Client: The target is a Streptomyces polynucleotide kinase PNKP phosphatase domain-containing protein.

Target sequence: MTAEWLNDEPPVAPYVADPALPAAVMCDIDGTLALTGDRHVYDFTRCGVDLLNEPVRYALDAFRRAEGDTIVLLSGRSEDHRAETEEWLARHEVPYDELWMRASGDQRRDDVVKAELFDAHVRHRYAVRMSLDDRDRVVAVWRRMGLPTWQVNYGDF

Starting minibinder sequence: MKEEITLEELKKMLKELVKELDDKSLKEYAEAFKEFYYENKDRLSEENGEIVMEVFEYQMLEAYGGLDELVEKSIKEFKELVEE

Modelled complex:
Amino acid sequence: MTAEWLNDEPPVAPYVADPALPAAVMCDIDGTLALTGDRHVYDFTRCGVDLLNEPVRYALDAFRRAEGDTIVLLSGRSEDHRAETEEWLARHEVPYDELWMRASGDQRRDDVVKAELFDAHVRHRYAVRMSLDDRDRVVAVWRRMGLPTWQVNYGDF
Amino acid sequence: MKEEITLEELKKMLKELVKELDDKSLKEYAEAFKEFYYENKDRLSEENGEIVMEVFEYQMLEAYGGLDELVEKSIKEFKELVEE
């Protein structure tokens, strides 16, 4: 709430889903599928203990089973944590078909990185039905692009 | 007579700073906020100093949250700066 007056609307390349492409749903991991609980402190060894946001997994399974949607995970997490992330996803039985992550050492903003991953791996391969994400900046980018987005968590309470 | 920065002035300054940093790495962003604080701290009320810290925390979490280890380190370092 304190920083809402900082939100400008920078231009983004529009997206219009091509219905001839396979349908897909995009989903974020941190704050969307994986909830940190009490580990927001600097415990860098504990991302493998995150809690599953079970309603989000349920929604992904529903899209996949009902419509055959490809499930594409786009994460701001570094590739350095890919093995741990894949293990967590498998342990929690998260349905997904692709996982695209931030390149090692890339310290750019999440929204910049995710938009780049979208352009490189998703924009021209899928008719994206919608995205699930939690961060205001990323949600704003998807929505300004023209991509329907469900914001899973709200700002600070 | 050195006048304190008003809340309206601070908001304008922070809006310009955040806009200027829109394409920067986490490290560059954090260093710019530290410089901003140092340059202005003698003109910030306690309340306005808290606002700078809150804006920094919000922007770090919202913009760079995927790098949670670096974000938490940066927030901790900034809080130490403001509190010292």

Consultant: All structures and binding effects here are computed predictions, with no experimental measurements behind them.

Client: How does the binder change Leu67Arg stack up against the starting design?

Consultant: Behind it in predicted binding. Leu67, in a binder loop, rests against the target's Arg102 and Gln107, and with arginine there is no reliable bound arrangement. A positive charge beside target Arg102 may be unwelcome. The starting sequence remains the working design.

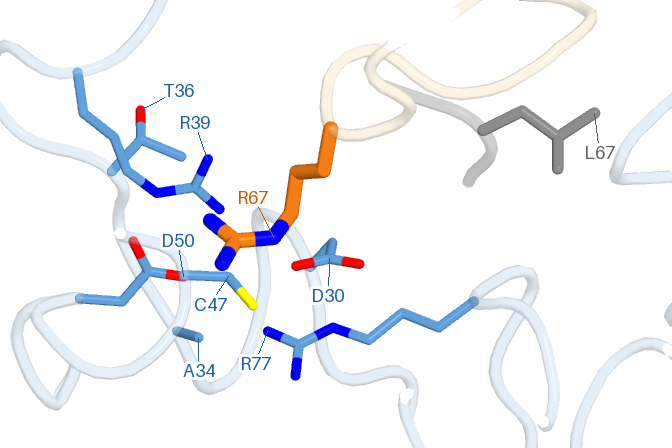
Leu67Arg overlaid on the earlier pose near target Arg39, Asp50 and Arg77, with the old side chain gray, the new one orange and target residues blue. These views use one predicted model apiece and draw its polar contacts as dashes; some don't hold up in repeat predictions, and the text doesn't count them.

Client: Are Lys11Leu, Leu26Gln, Ala63Gly and Tyr64Gln together likely to make the binder stickier?

Consultant: No, it is predicted to be less sticky, so they are dropped. Lys11 in the binder's first helix touches target Trp5, and Leu26 in its second forms a backbone hydrogen bond with target Gln107. Binder Ala63 and Tyr64 cover the target stretch from Gln107 to Asp110. The variant cannot be placed with confidence, and no single change can be blamed.

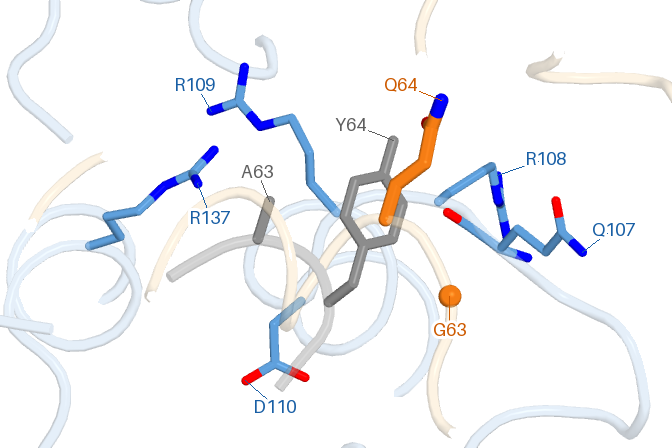
Tyr64Gln and Ala63Gly beside target Gln107 to Asp110 and Arg137.

Client: Is the target predicted to be bound less tightly after Gly65Ser?

Consultant: No, about equally tightly, by prediction. This binder loop position keeps its backbone hydrogen bond to target Asp110, and serine adds one from its side chain. That bond may only repay the cost of taking the groups out of water. Glycine stays.

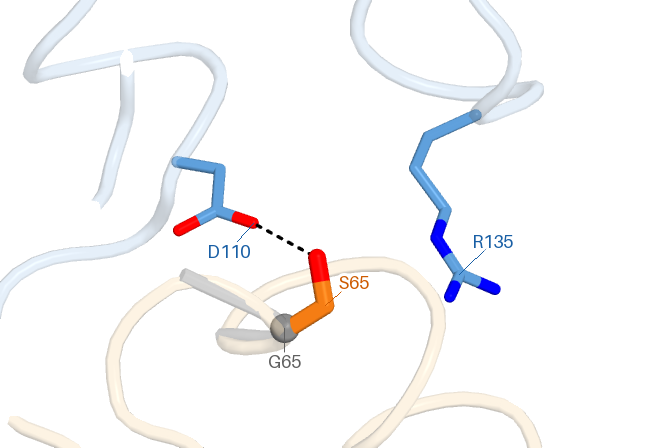
Gly65Ser with target Asp110 and Arg135.

Client: Is the Leu67Tyr variant expected to bind less well than the working design?

Consultant: Yes, weaker binding is predicted, so leucine stays. Its fit against target Arg102 and Gln107 gives way to an uncertain placement, which leaves the cause unclear.

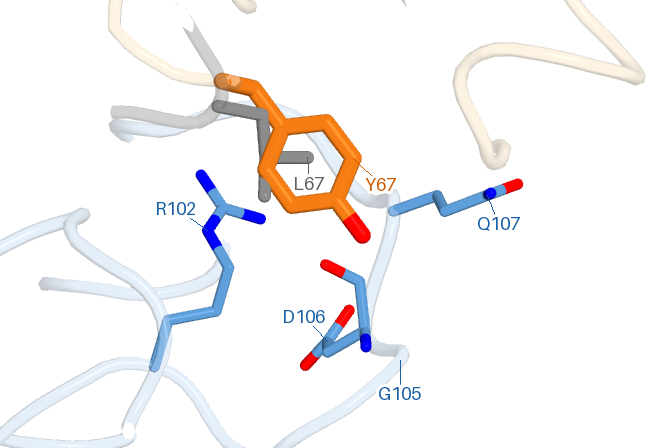
Leu67Tyr with target Arg102, Asp106 and Gln107.

Client: How does Ala63Gly alone compare?

Consultant: It comes out ahead in predicted binding and becomes the working design. This position in the binder's third helix keeps its backbone hydrogen bond with target Asp110 but stops touching target Arg109. Binder Gln59 also loses a hydrogen bond to target Arg137. Those losses don't explain the gain, but the step shows that a rejected group can hide a useful change.

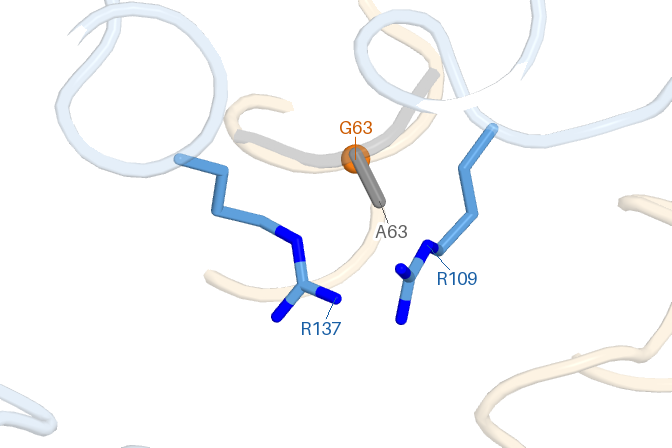
Ala63Gly with target Arg109 and Arg137.

Client: Should Val18Arg, Asp22Tyr, Leu26Ile and Gly65Ala make the binder stickier?

Consultant: Yes, stickier by prediction, and all four carry forward. In the first helix, Val18 only rests on target Leu6; arginine keeps that contact, hydrogen bonds to the Leu6 backbone and forms a salt bridge with target Asp8. Binder position 22 trades salt bridges with target Arg109 and Arg137 for contact with target Pro10 and Pro11, and proline rings are good partners for an aromatic ring.

Binder Ile26 retains the backbone bond with target Gln107, while Ala65 leaves target Asp110 for target Tyr42 and Arg135. The whole binder shifts, and the credit can't be divided among the changes.

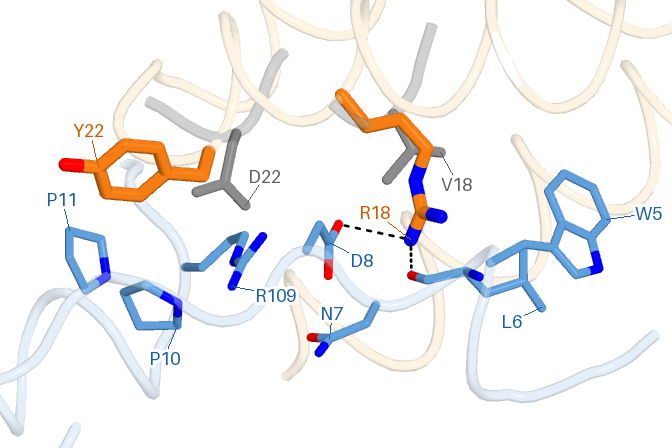
Asp22Tyr and Val18Arg with target Leu6, Asp8, Pro10, Pro11 and Arg109.

Client: Will Tyr64Glu loosen the modelled hold on the target?

Consultant: Yes, the predicted hold is far looser, so tyrosine stays. This binder loop residue lies against target Arg108 and Arg109. Glutamate might seem a natural partner for them, yet it yields no dependable complex. The arginines may need a broad ring to lie against more than an opposite charge here.

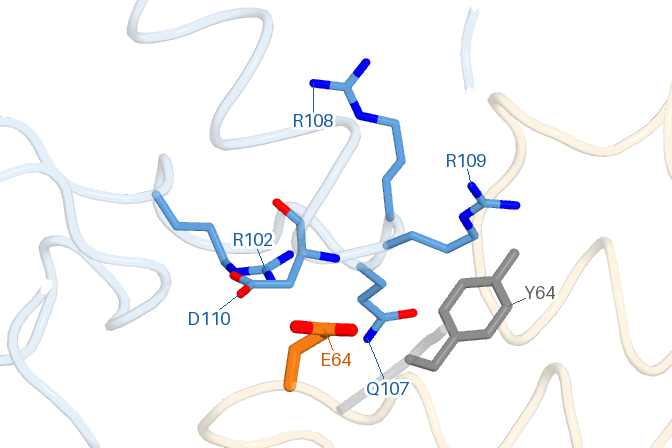
Tyr64Glu overlaid on the earlier pose, with target Arg108 and Arg109.

Client: Is weaker binding predicted for Ile26Arg?

Consultant: Yes, much weaker binding is expected, and the change is dropped. Binder Ile26 bonds to target Gln107 through its backbone, which arginine could also do in principle, but the variant has no clear placement. Perhaps a long, positive side chain is hard to accommodate near this arginine-rich target loop.

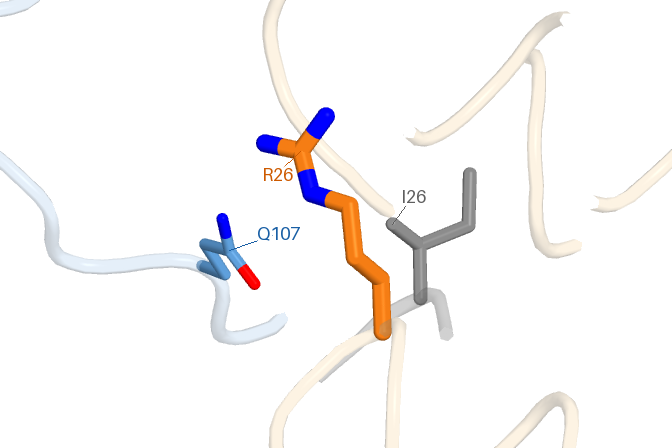
Ile26Arg with target Gln107.

Client: Where does Glu54Arg stand against the working design?

Consultant: Far behind in predicted binding, so it is rejected. Glu54, in the binder's third helix, only grazes target Met1, yet arginine leaves the docking uncertain. That faint contact doesn't explain so large a loss.

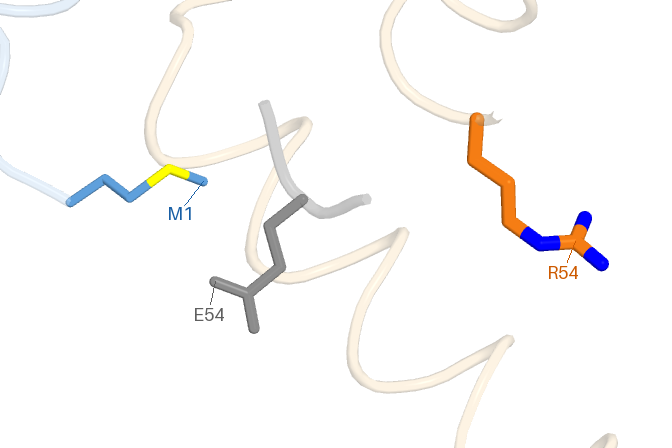
Glu54Arg overlaid on the earlier pose, with target Met1.

Client: Is Tyr64Asn likely to make the binder stickier?

Consultant: No, it is modelled as far less sticky, with no trustworthy bound structure. A small neutral side chain, like the acidic one, fails to stand in for tyrosine against target Arg108 and Arg109. That supports the inference that the ring matters, and it stays.

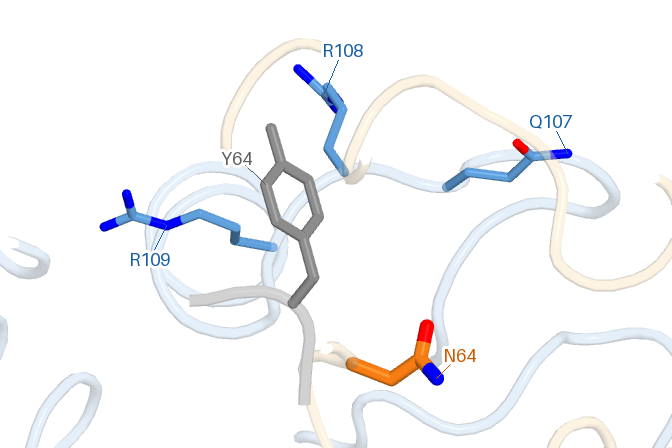
Tyr64Asn with target Gln107, Arg108 and Arg109.

Client: Is the target expected to be held less tightly after Lys11Thr, Asp23Val, Glu54Val and Gln59Glu?

Consultant: Yes, far less tightly in the prediction, so the set is discarded. Binder Lys11 lies against target Trp5, while the others make only glancing contacts: Asp23 with target Arg108, Glu54 with target Met1, and Gln59 with target Asp8, Arg109 and Arg137. The variant's placement is uncertain, and the step isolates no culprit.

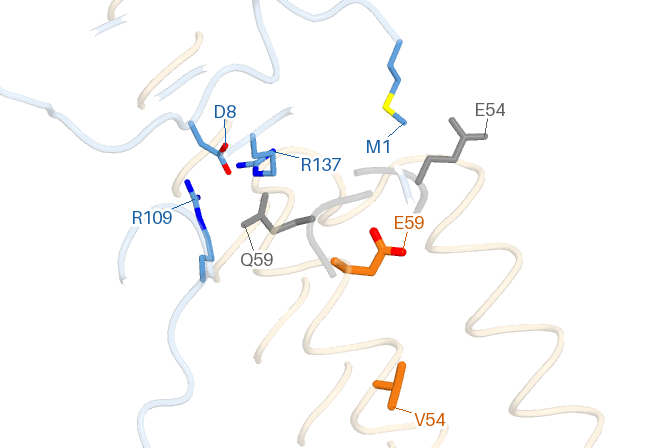
Gln59Glu and Glu54Val overlaid on the earlier pose, with target Met1, Asp8, Arg109 and Arg137.

Client: Is poorer binding expected with Lys11Leu, Arg18Met, Tyr22His and Glu62Asn?

Consultant: Yes, poorer binding is predicted, and none is kept. Binder Leu11 touches target Met1 as well as Trp5, but Met18 swaps arginine's bonds to target Leu6 and Asp8 for contact with Trp5, which binder Leu14 loses. Binder His22 keeps target Pro10, loses Pro11 and gains a backbone hydrogen bond to Arg109. Binder position 62 stays marginal. The first helix's losses may outweigh its gains.

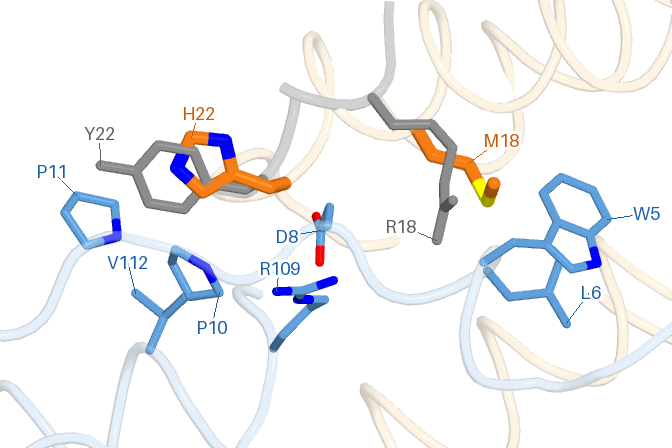
Tyr22His and Arg18Met with target Trp5, Leu6, Asp8, Pro10, Pro11 and Arg109.

Client: How do Arg18Leu, Ile26Tyr and Gln59His stack up?

Consultant: Far behind the working design in computed binding, so it stands. Leucine cannot reproduce arginine's polar bonds to target Leu6 and Asp8. But the binder residues beside target Gln107 and Arg137 change too, and no convincing complex emerges to separate the effects.

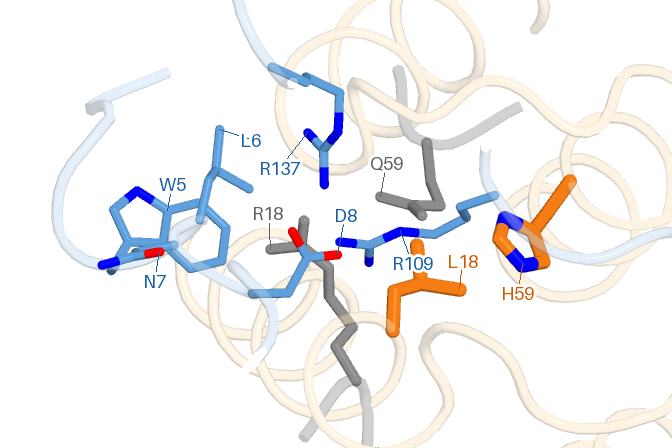
Arg18Leu and Gln59His overlaid on the earlier pose, with target Leu6, Asp8, Arg109 and Arg137.

Client: Is Arg18Ala alone likely to add stickiness?

Consultant: No, the binder is predicted to be far less sticky, with no settled position on the target. Alanine has neither the reach for the backbone of target Leu6 nor the charge for target Asp8. This suggests that arginine is an anchor in this working design, and it stays.

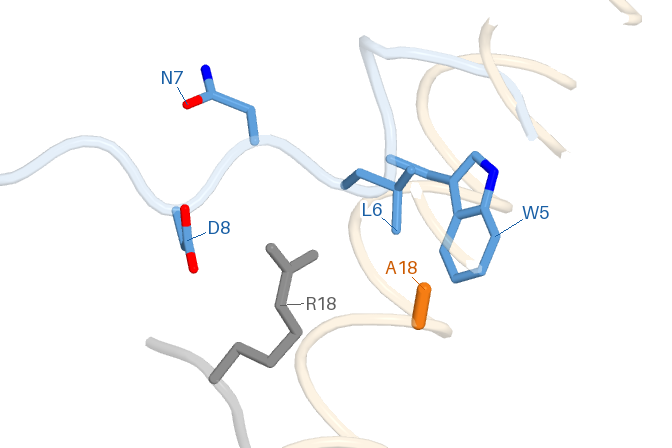
Arg18Ala overlaid on the earlier pose, with target Trp5 to Asp8.

Client: Will predicted binding be less tight after Tyr22Phe, Tyr58Phe and Asp68Glu?

Consultant: Yes, less tight as modelled, so they are dropped. Binder Phe22 still meets target Pro10 and Pro11, and Glu68, in the fourth helix, still meets target Tyr42. Binder position 58 goes from brushing target Arg137 to resting on target Thr2. The missing hydroxyls could matter, but the contacts offer no clear explanation.

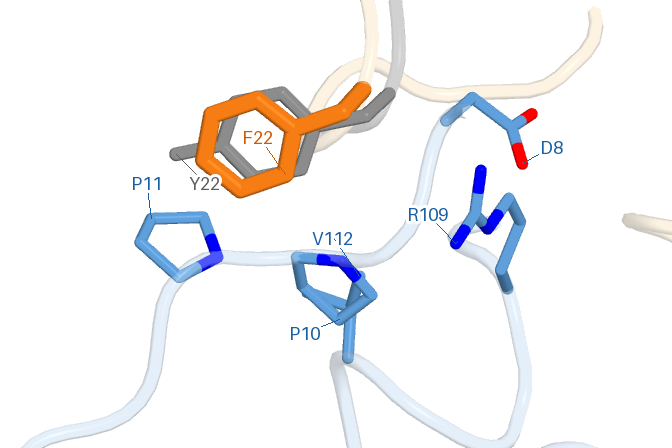
Tyr22Phe with target Pro10, Pro11 and Val112.

Client: Is the variant with Gln59Glu alone expected to bind less well?

Consultant: No, better binding is predicted, and the change joins the working design. Glutamine in the binder's third helix only skims target Asp8, Arg109 and Arg137; glutamate, nearly the same shape but negative, forms a salt bridge with Arg137. That pairing plausibly drives a gain that its earlier group did not show. The first helix also rearranges its contacts: binder Arg18 leaves target Leu6 for Trp5, and binder Lys15 and Lys19 reach target Asn7 and Glu9.

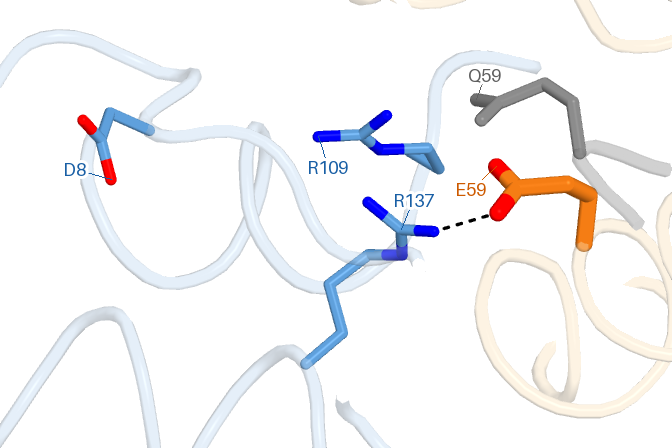
Gln59Glu with target Asp8, Arg109 and Arg137.

Client: How do Tyr22Pro, Lys27Arg, Leu61Met and Leu70Phe compare with that design?

Consultant: They fall far behind in predicted binding and are discarded. Binder Tyr22 lies against target Glu9, Pro10, Pro11 and Val112, whereas proline makes no lasting contact and may disturb the helix. Binder Phe70 has less contact with target Gln107 than leucine does, Arg27 stays peripheral, and Met61 gains a backbone hydrogen bond to target Arg135. Losing the tyrosine ring is a likely cause, though it isn't isolated.

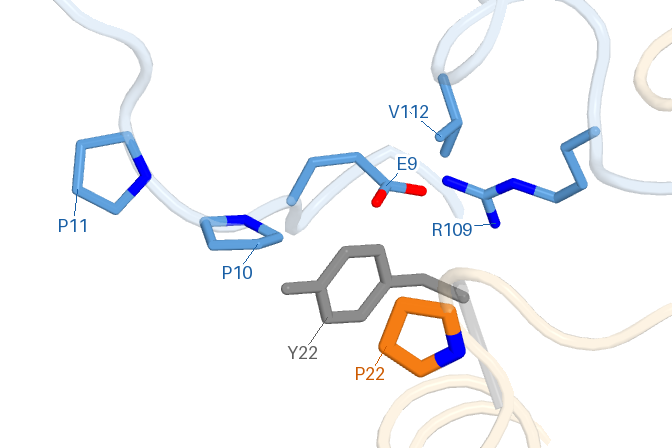
Tyr22Pro with target Glu9, Pro10, Pro11 and Val112.

Client: Are Ser25Pro, Tyr58Lys and Leu67Phe likely to make the binder stickier?

Consultant: Yes, it is predicted to be stickier, and all three are kept. In a binder loop, Pro25 adds target Arg108 to serine's contact with target Gln107. Binder Lys58 gives up tyrosine's contacts with target Met1, Thr2 and Leu6 and merely brushes Arg137. Binder Phe67 sits against target Arg102 and Gln107 as leucine does, so a ring can fit here despite the earlier tyrosine result.

The binder shifts, giving its Glu62 a salt bridge with target Arg137 and moving its Arg18 off target Trp5 and near the like-charged Arg109. The gain belongs to the group.

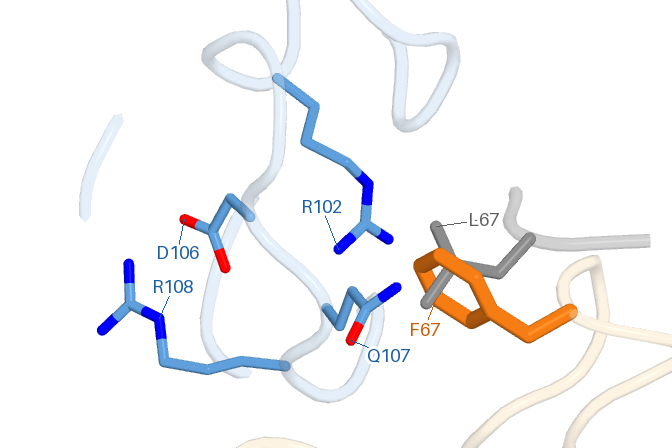
Leu67Phe with target Arg102, Asp106, Gln107 and Arg108.

Client: Which design is best overall?

Consultant: This one, predicted to bind far better than the start, with a confidently modelled interface. It carries Val18Arg, Asp22Tyr, Ser25Pro, Leu26Ile, Tyr58Lys, Gln59Glu, Ala63Gly, Gly65Ala and Leu67Phe.

Its sequence: MKEEITLEELKKMLKELRKELYDKPIKEYAEAFKEFYYENKDRLSEENGEIVMEVFEKEMLEGYAGFDELVEKSIKEFKELVEE

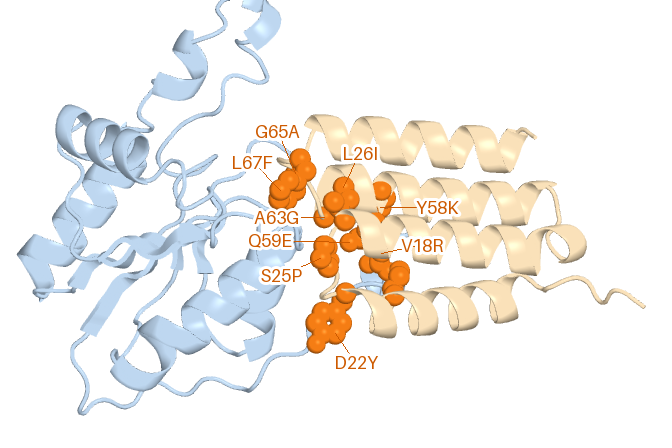
The whole final complex, with the target pale blue, the binder pale orange and side chains that differ from the start as orange spheres.

Client: What does this target want from a binder?

Consultant: The predictions favor acidic residues at binder positions 59 and 62, both pairing with target Arg137, and Glu59 also with Arg109. Along target Gln107 to Arg109 they favor close packing and backbone pairing, supplied by the binder's Tyr64, Pro25 and Ile26, with leucine or phenylalanine at 67 reaching target Arg102 too. Glycine is preferred to alanine at 63, for unclear reasons.

At the target's N-terminal end, they favor binder Tyr22 against Pro10 and Pro11, with the binder's Lys11, Leu14, Ile51 and Val55 offering hydrocarbon surface to target Trp5, Met1 and Leu6. Binder Arg18 is strongly preferred to alanine where they are compared, but it ends up near target Arg109 and Arg137, so its final value is uncertain.

The predictions argue against arginine at binder positions 26, 54 or 67, tyrosine at 67, and smaller polar replacements for Tyr64. They also disfavor replacing Tyr22, though that evidence comes only from grouped changes.